Shaping a nanobody against a RelE family toxin

One glutamate on a helix of the target, a RelE family toxin from a toxin-antitoxin system, is ringed by polar side chains of the starting nanobody. Nearby, hydrophobic target residues meet the CDR1 loop. All structures and binding effects described here come from computer prediction, not from experiment.

Target sequence: MKIRSVIAYKHYFIDFVKSLPEKMQDKIIKTIQYVETLQMVPEKYLKHIEGAKGLYEIRAKFSSDIVRVFCFFDGEKLVILLSGFQKKTQKTPKKEIERAMKLMQEYFKEKERK

Starting nanobody: QVKLEESGGGLVQAGGSLRLSCAASGRTFLVLRLGWFRQTPGKERELVAAIRRYSDSTHYADSVKGRFTISRDNAKSTVYLQMNSLKPEDTAVYYCAALQNLRTVEYWGPGTQVTVSS

A model of the two together, with the target as the first chain:
Amino acid sequence: MKIRSVIAYKHYFIDFVKSLPEKMQDKIIKTIQYVETLQMVPEKYLKHIEGAKGLYEIRAKFSSDIVRVFCFFDGEKLVILLSGFQKKTQKTPKKEIERAMKLMQEYFKEKERK
Amino acid sequence: QVKLEESGGGLVQAGGSLRLSCAASGRTFLVLRLGWFRQTPGKERELVAAIRRYSDSTHYADSVKGRFTISRDNAKSTVYLQMNSLKPEDTAVYYCAALQNLRTVEYWGPGTQVTVSS
């Protein structure tokens, strides 16, 4: 049963998933399905990004690595922007956060144009 | 959330060929696997073939290996089943399916009849 709607903005997420091994693809999709269905999503799966108003990350752990999926809420929808791959011990790269913030701004600008 | 529609079924003589198509629509980016099952009256649906959406991995039932080929066109969100050297025992309703894994189906199509005459 889905509690919220998850959508992808453009093809960034899909292109990233295509680049991954099959087991990682399975893990990421399963993690997103958890976010769709859980009333209270544990912080290990969905976390607000400190210092980036409105920006969240979905986290999928795989061995020593983390896939981070940047996203934000547009009402009841959770909009996926882009994804990155990094080691568990590393902070989310500042450049990737900045890129995600720019994409979020583009999304809302496109909604405002009529 | 995902809708599947099959086409291409029909009547064919033994030894002949058919090509089935399945168009997927809706929120398909979360669908990792598409495939085909078939069912004869009084029996359970059996997996015929499956293909991953984001890689080239395929799976075939032993009874169809070498005769059937599954393929996809991700731009059209469509999968195909090319059925060659058809036998009367291939007669069944063929269902397109979106699979969570090879044993678990999330979405079914309505099915298309394939009849192979002697």

Numbering runs sequentially along each chain, not by an antibody scheme. Each trial mutates the baseline, the best design so far, and is judged against it.

Trial 1. Binder Leu30 in CDR1 rests against target Ile29 and Ile32. What does Leu30Arg do?

Prediction: The modelled interface deteriorates. Arg30 takes over binder Arg27's salt bridge to target Glu36, but leaves target Ile32 and approaches target Lys2. Lost packing and charge repulsion are plausible costs.

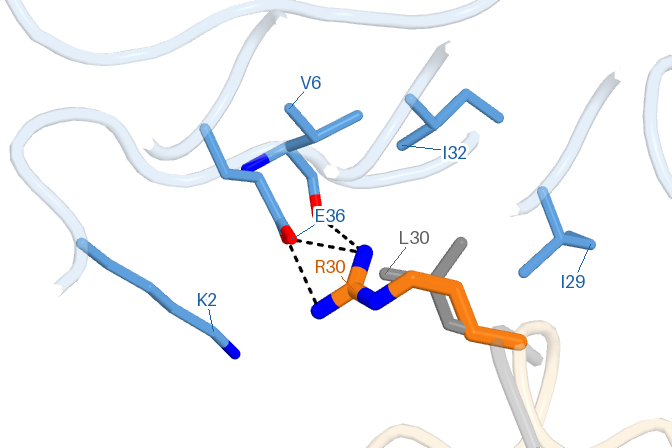
Leu30Arg, with the old side chain gray, the new one orange, and target Lys2, Val6, Ile29, Ile32 and Glu36 blue. Each close-up shows one of several predicted models, with close polar atoms joined by dashes; some don't hold up in repeat predictions, and the text doesn't count them.

Trial 2. Binder Leu32 touches target Gln25, Asp26 and Ile29, while Tyr54 in CDR2 covers target Ile14, Val17 and Lys18. What follows from Leu32Phe with Tyr54Pro?

Prediction: The modelled interface deteriorates sharply, and no reliable pose emerges. Phenylalanine may crowd the helix, or proline may sacrifice aromatic packing.

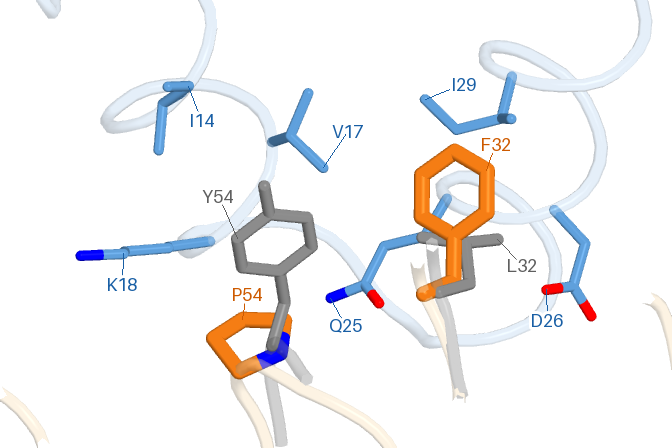
Leu32Phe and Tyr54Pro overlaid on the earlier pose, with target Ile14, Val17, Lys18, Gln25, Asp26 and Ile29.

Trial 3. Binder Phe29 nestles among target Ile7, Ala8, Phe13 and Ile14, and Glu106 in CDR3 grazes target Gln33. How do Phe29His and Glu106Leu fare?

Prediction: The modelled interface deteriorates. His29 retains only target Ile14, while Leu106 stays peripheral. A polar ring probably suits this hydrophobic patch poorly, though the mutations are not separated.

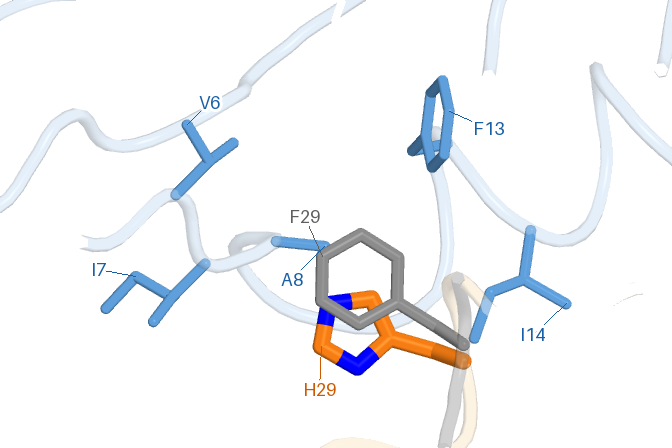
Phe29His beside target Ile7, Ala8, Phe13 and Ile14.

Trial 4. Binder Leu30 meets target Ile29 and Ile32, and binder Tyr54 meets target Ile14, Val17 and Lys18. What about Leu30His with Tyr54Trp?

Prediction: With this pair, the modelled interface deteriorates. His30 exchanges both isoleucines for target Gln33. Trp54 loses target Lys18, although its backbone hydrogen-bonds to target Gln25. Either loss of packing could matter.

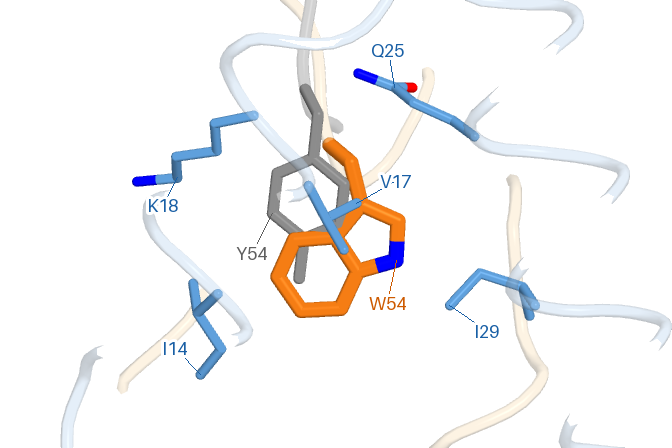
Tyr54Trp beside target Ile14, Val17, Lys18 and Gln25.

Trial 5. Binder Phe29 contacts target Ile7, Ala8, Phe13 and Ile14. What happens with Phe29Ile?

Prediction: The modelled interface improves, and Phe29Ile enters the baseline. The isoleucine keeps target Ala8 and Phe13, while binder Arg27 parts from both target Lys2 and Glu36. A compact hydrophobic group may fit more easily, but the contacts alone do not explain the gain.

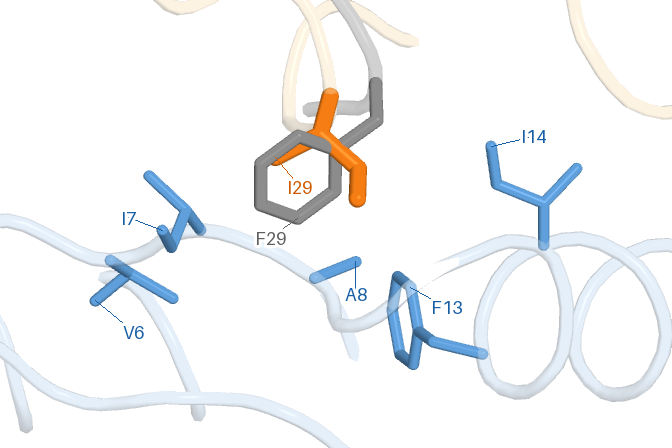
Phe29Ile beside target Ile7, Ala8, Phe13 and Ile14.

Trial 6. Binder Leu30 now lies against target Ile29, Ile32 and Glu36. How does Leu30Phe compare?

Prediction: The modelled interface deteriorates. The ring keeps target Ile29 and reaches target Val6, Phe13 and Leu81, while binder Ile29 loses target Phe13. The larger residue may compete with its neighbour.

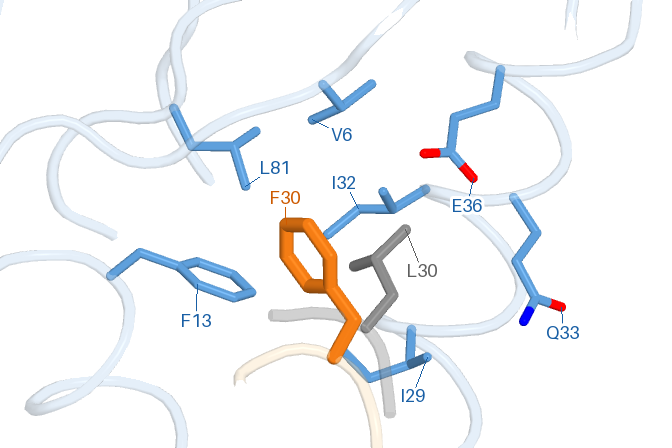
Leu30Phe among target Val6, Phe13, Ile29, Ile32, Glu36 and Leu81.

Trial 7. Binder Ile29 touches target Ala8 and Phe13, and binder Tyr54 lies along target Ile14, Val17 and Lys18. What do Ile29Tyr and Tyr54Gln bring?

Prediction: The modelled interface deteriorates greatly, with no trustworthy placement of the nanobody. A bulky phenol in the hydrophobic patch or the missing CDR2 ring could be responsible.

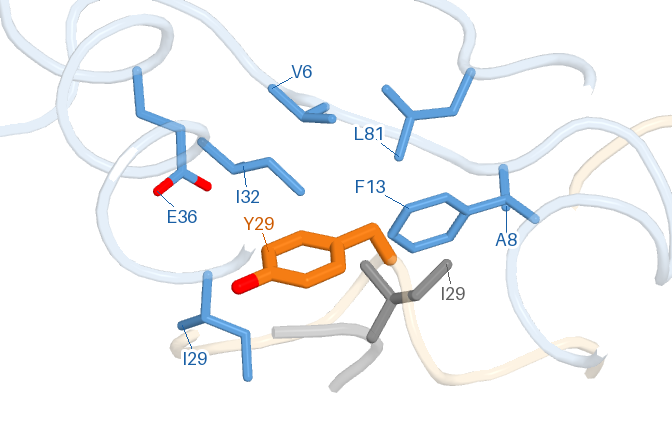
Ile29Tyr near target Val6, Ala8, Phe13 and Ile29.

Trial 8. Binder Arg52 forms salt bridges with target Glu22 and Asp26 and hydrogen bonds with target Gln25 and the Glu22 backbone. Binder Tyr54 covers target Ile14, Val17 and Lys18. What results from Arg52Tyr with Tyr54Trp?

Prediction: The modelled interface deteriorates severely, leaving the pose uncertain. Removing the charge is a likely cause, since a pose survives Tyr54Trp in trial 4, but neither mutation is isolated.

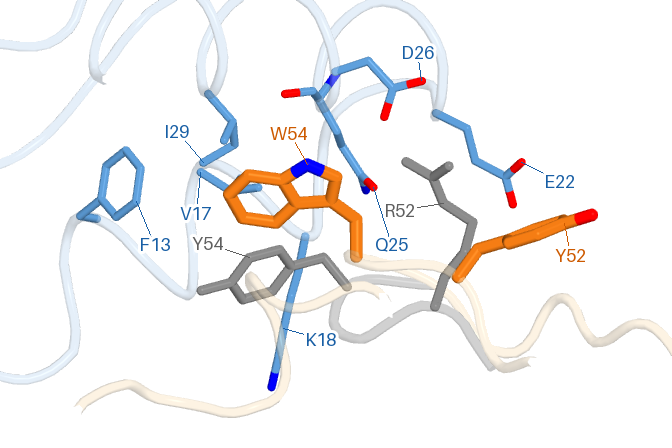
Arg52Tyr and Tyr54Trp overlaid on the earlier pose, with target Val17, Lys18, Glu22, Gln25 and Asp26.

Trial 9. Binder Leu32 touches target Asp26 and Ile29, whereas binder Asp56 has no lasting contact. What is the effect of Leu32Pro with Asp56Pro?

Prediction: The modelled interface improves, and both prolines join the baseline. Pro32 keeps target Ile29, and Pro56 finds no steady partner. Binder Tyr54 also reaches target Ile29, the binder's Leu30 backbone hydrogen-bonds to target Gln33, and binder Ile29 trades target Phe13 for Ile7. Either proline may stiffen its loop in a useful shape.

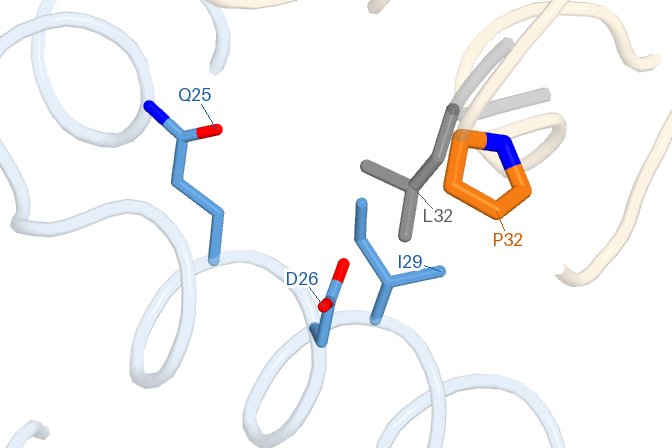
Leu32Pro beside target Gln25, Asp26 and Ile29.

Trial 10. Neither Leu34 in CDR1 nor Arg103 in CDR3 consistently touches the target. What do Leu34Met and Arg103Asp do?

Prediction: The modelled interface is essentially unchanged, so the baseline stays. Binder Arg27 regains its salt bridge to target Glu36, but neither new residue engages the target, which probably explains the indifference.

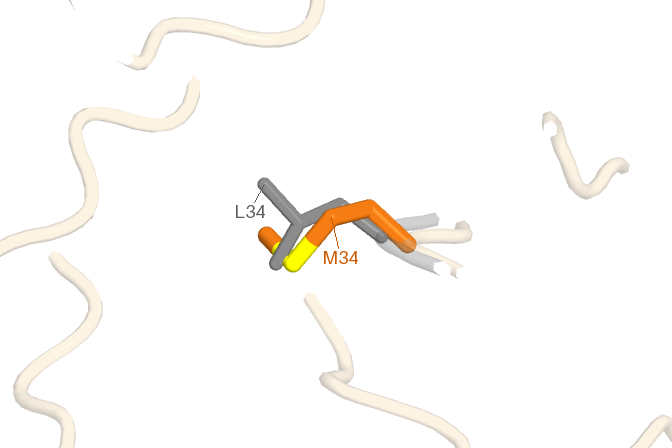
Leu34Met, with no target residue near enough to draw.

Trial 11. Binder Ser57 in CDR2 hydrogen-bonds to target Glu22. How does Ser57Ile fare?

Prediction: The modelled interface deteriorates sharply. Ile57 touches the glutamate without a hydrogen bond, and binder Arg52 loses its salt bridge there. A greasy group apparently disrupts this polar network.

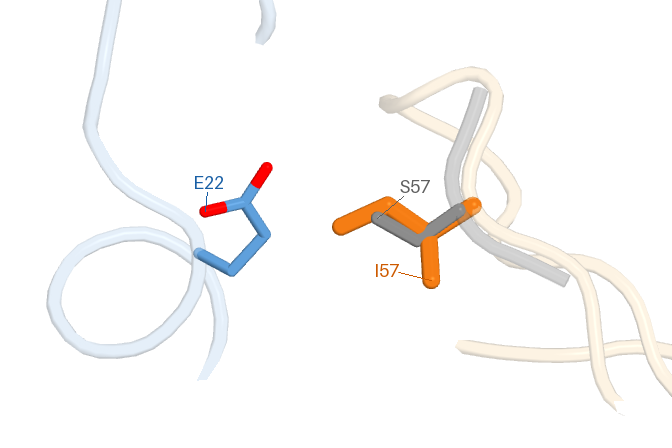
Ser57Ile beside target Glu22.

Trial 12. Binder Ser55 and Ser57 both hydrogen-bond to target Glu22. What follows from Ser55Thr with Ser57Lys?

Prediction: The modelled interface deteriorates. Thr55 keeps its bond and Lys57 forms a salt bridge to the glutamate, but binder Arg52 loses its own, suggesting competition. The binder's Tyr54 backbone also loses its bond to target Gln25.

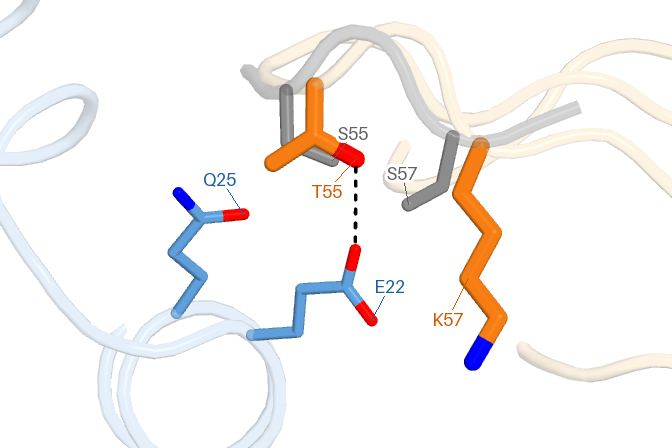
Ser55Thr and Ser57Lys beside target Glu22 and Gln25.

Trial 13. Binder Gln100 in CDR3 hydrogen-bonds to target Gln33. What does Gln100Asn change?

Prediction: The modelled interface deteriorates. Asn100 makes no stable contact, probably because its amide sits one carbon short.

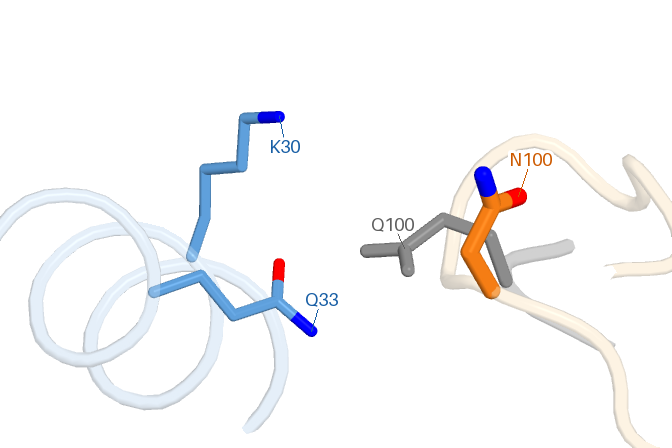
Gln100Asn near target Lys30 and Gln33.

Trial 14. Binder Leu30 contacts target Ile29, Ile32, Gln33 and Glu36, and binder Gln100 bonds to that same glutamine. What about Leu30Phe with Gln100Arg?

Prediction: Here the modelled interface deteriorates greatly. Phe30 lies against target Val6, Phe13, Ile32 and Ile80 and loses the backbone bond to target Gln33, which Arg100 only brushes. Losing both hydrogen bonds may compound the poor fit suggested by trial 6.

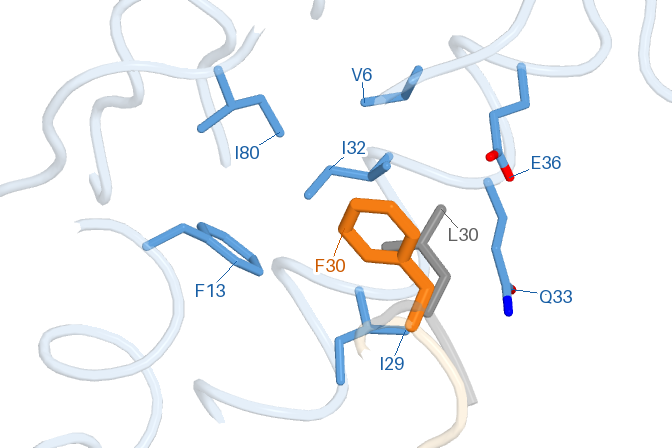
Leu30Phe among target Val6, Phe13, Ile32, Gln33 and Ile80.

Trial 15. Binder Arg53 has no steady target partner, and binder Ser57 hydrogen-bonds to target Glu22. How do Arg53Thr and Ser57Thr compare?

Prediction: The modelled interface improves, and the baseline takes both. Thr57 preserves the hydrogen bond, Thr53 remains unengaged, and binder Arg27 exchanges a bond to target Ser5 for a salt bridge to target Glu36. Threonine may steady the loop, but the contacts single out neither mutation.

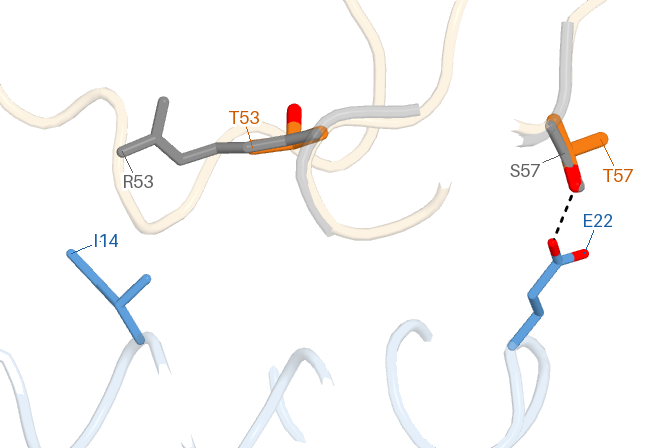
Arg53Thr and Ser57Thr with target Ile14 and Glu22.

Trial 16. Binder Arg52 links target Glu22, Gln25 and Asp26. What happens with Arg52Lys?

Prediction: The modelled interface deteriorates severely. Lys52 keeps both salt bridges but loses the hydrogen bonds to target Gln25 and the Glu22 backbone. Charge alone seems unable to replace arginine's spread of hydrogen-bond donors.

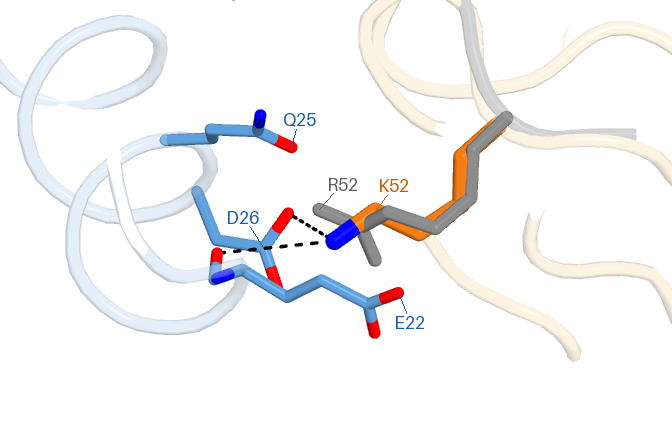
Arg52Lys beside target Glu22, Gln25 and Asp26.

The best design carries Phe29Ile, Leu32Pro, Arg53Thr, Asp56Pro and Ser57Thr. Its interface is confidently predicted and ranks far above the starting one.

Final nanobody: QVKLEESGGGLVQAGGSLRLSCAASGRTILVPRLGWFRQTPGKERELVAAIRTYSPTTHYADSVKGRFTISRDNAKSTVYLQMNSLKPEDTAVYYCAALQNLRTVEYWGPGTQVTVSS

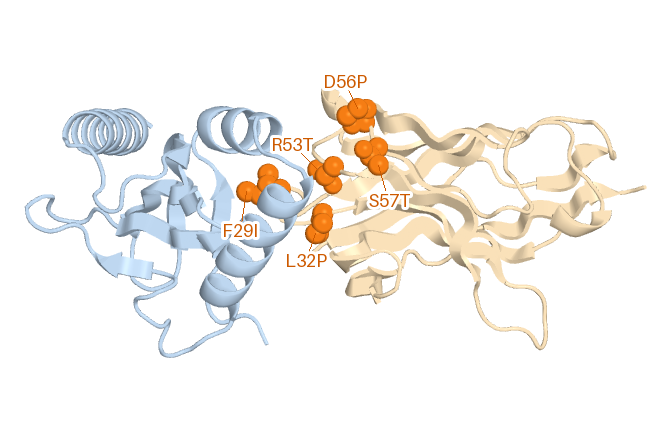
The final complex, with the target pale blue, the binder pale orange and the mutated side chains as orange spheres.

Around target Glu22, the predictions favor a precise polar network: binder Arg52, which also reaches target Gln25 and Asp26, supported by small hydroxyl side chains at binder positions 55 and 57. Binder Gln100 appears to need its full length to reach target Gln33. Binder Arg27 and Arg33 pair with target Glu36 and Asp26, though neither is tested by mutation.

On the hydrophobic surface, the predictions favor aliphatic binder residues, Ile29 and Leu30. They also favor the binder's proline pair at 32 and 56 and retain its Tyr54, whose replacements are only tested alongside other mutations. In the binder, they argue against rings at 29, rings or positive charge at 30, lysine at 52, and bulky side chains at 57 that disturb the arginine's hold on target Glu22.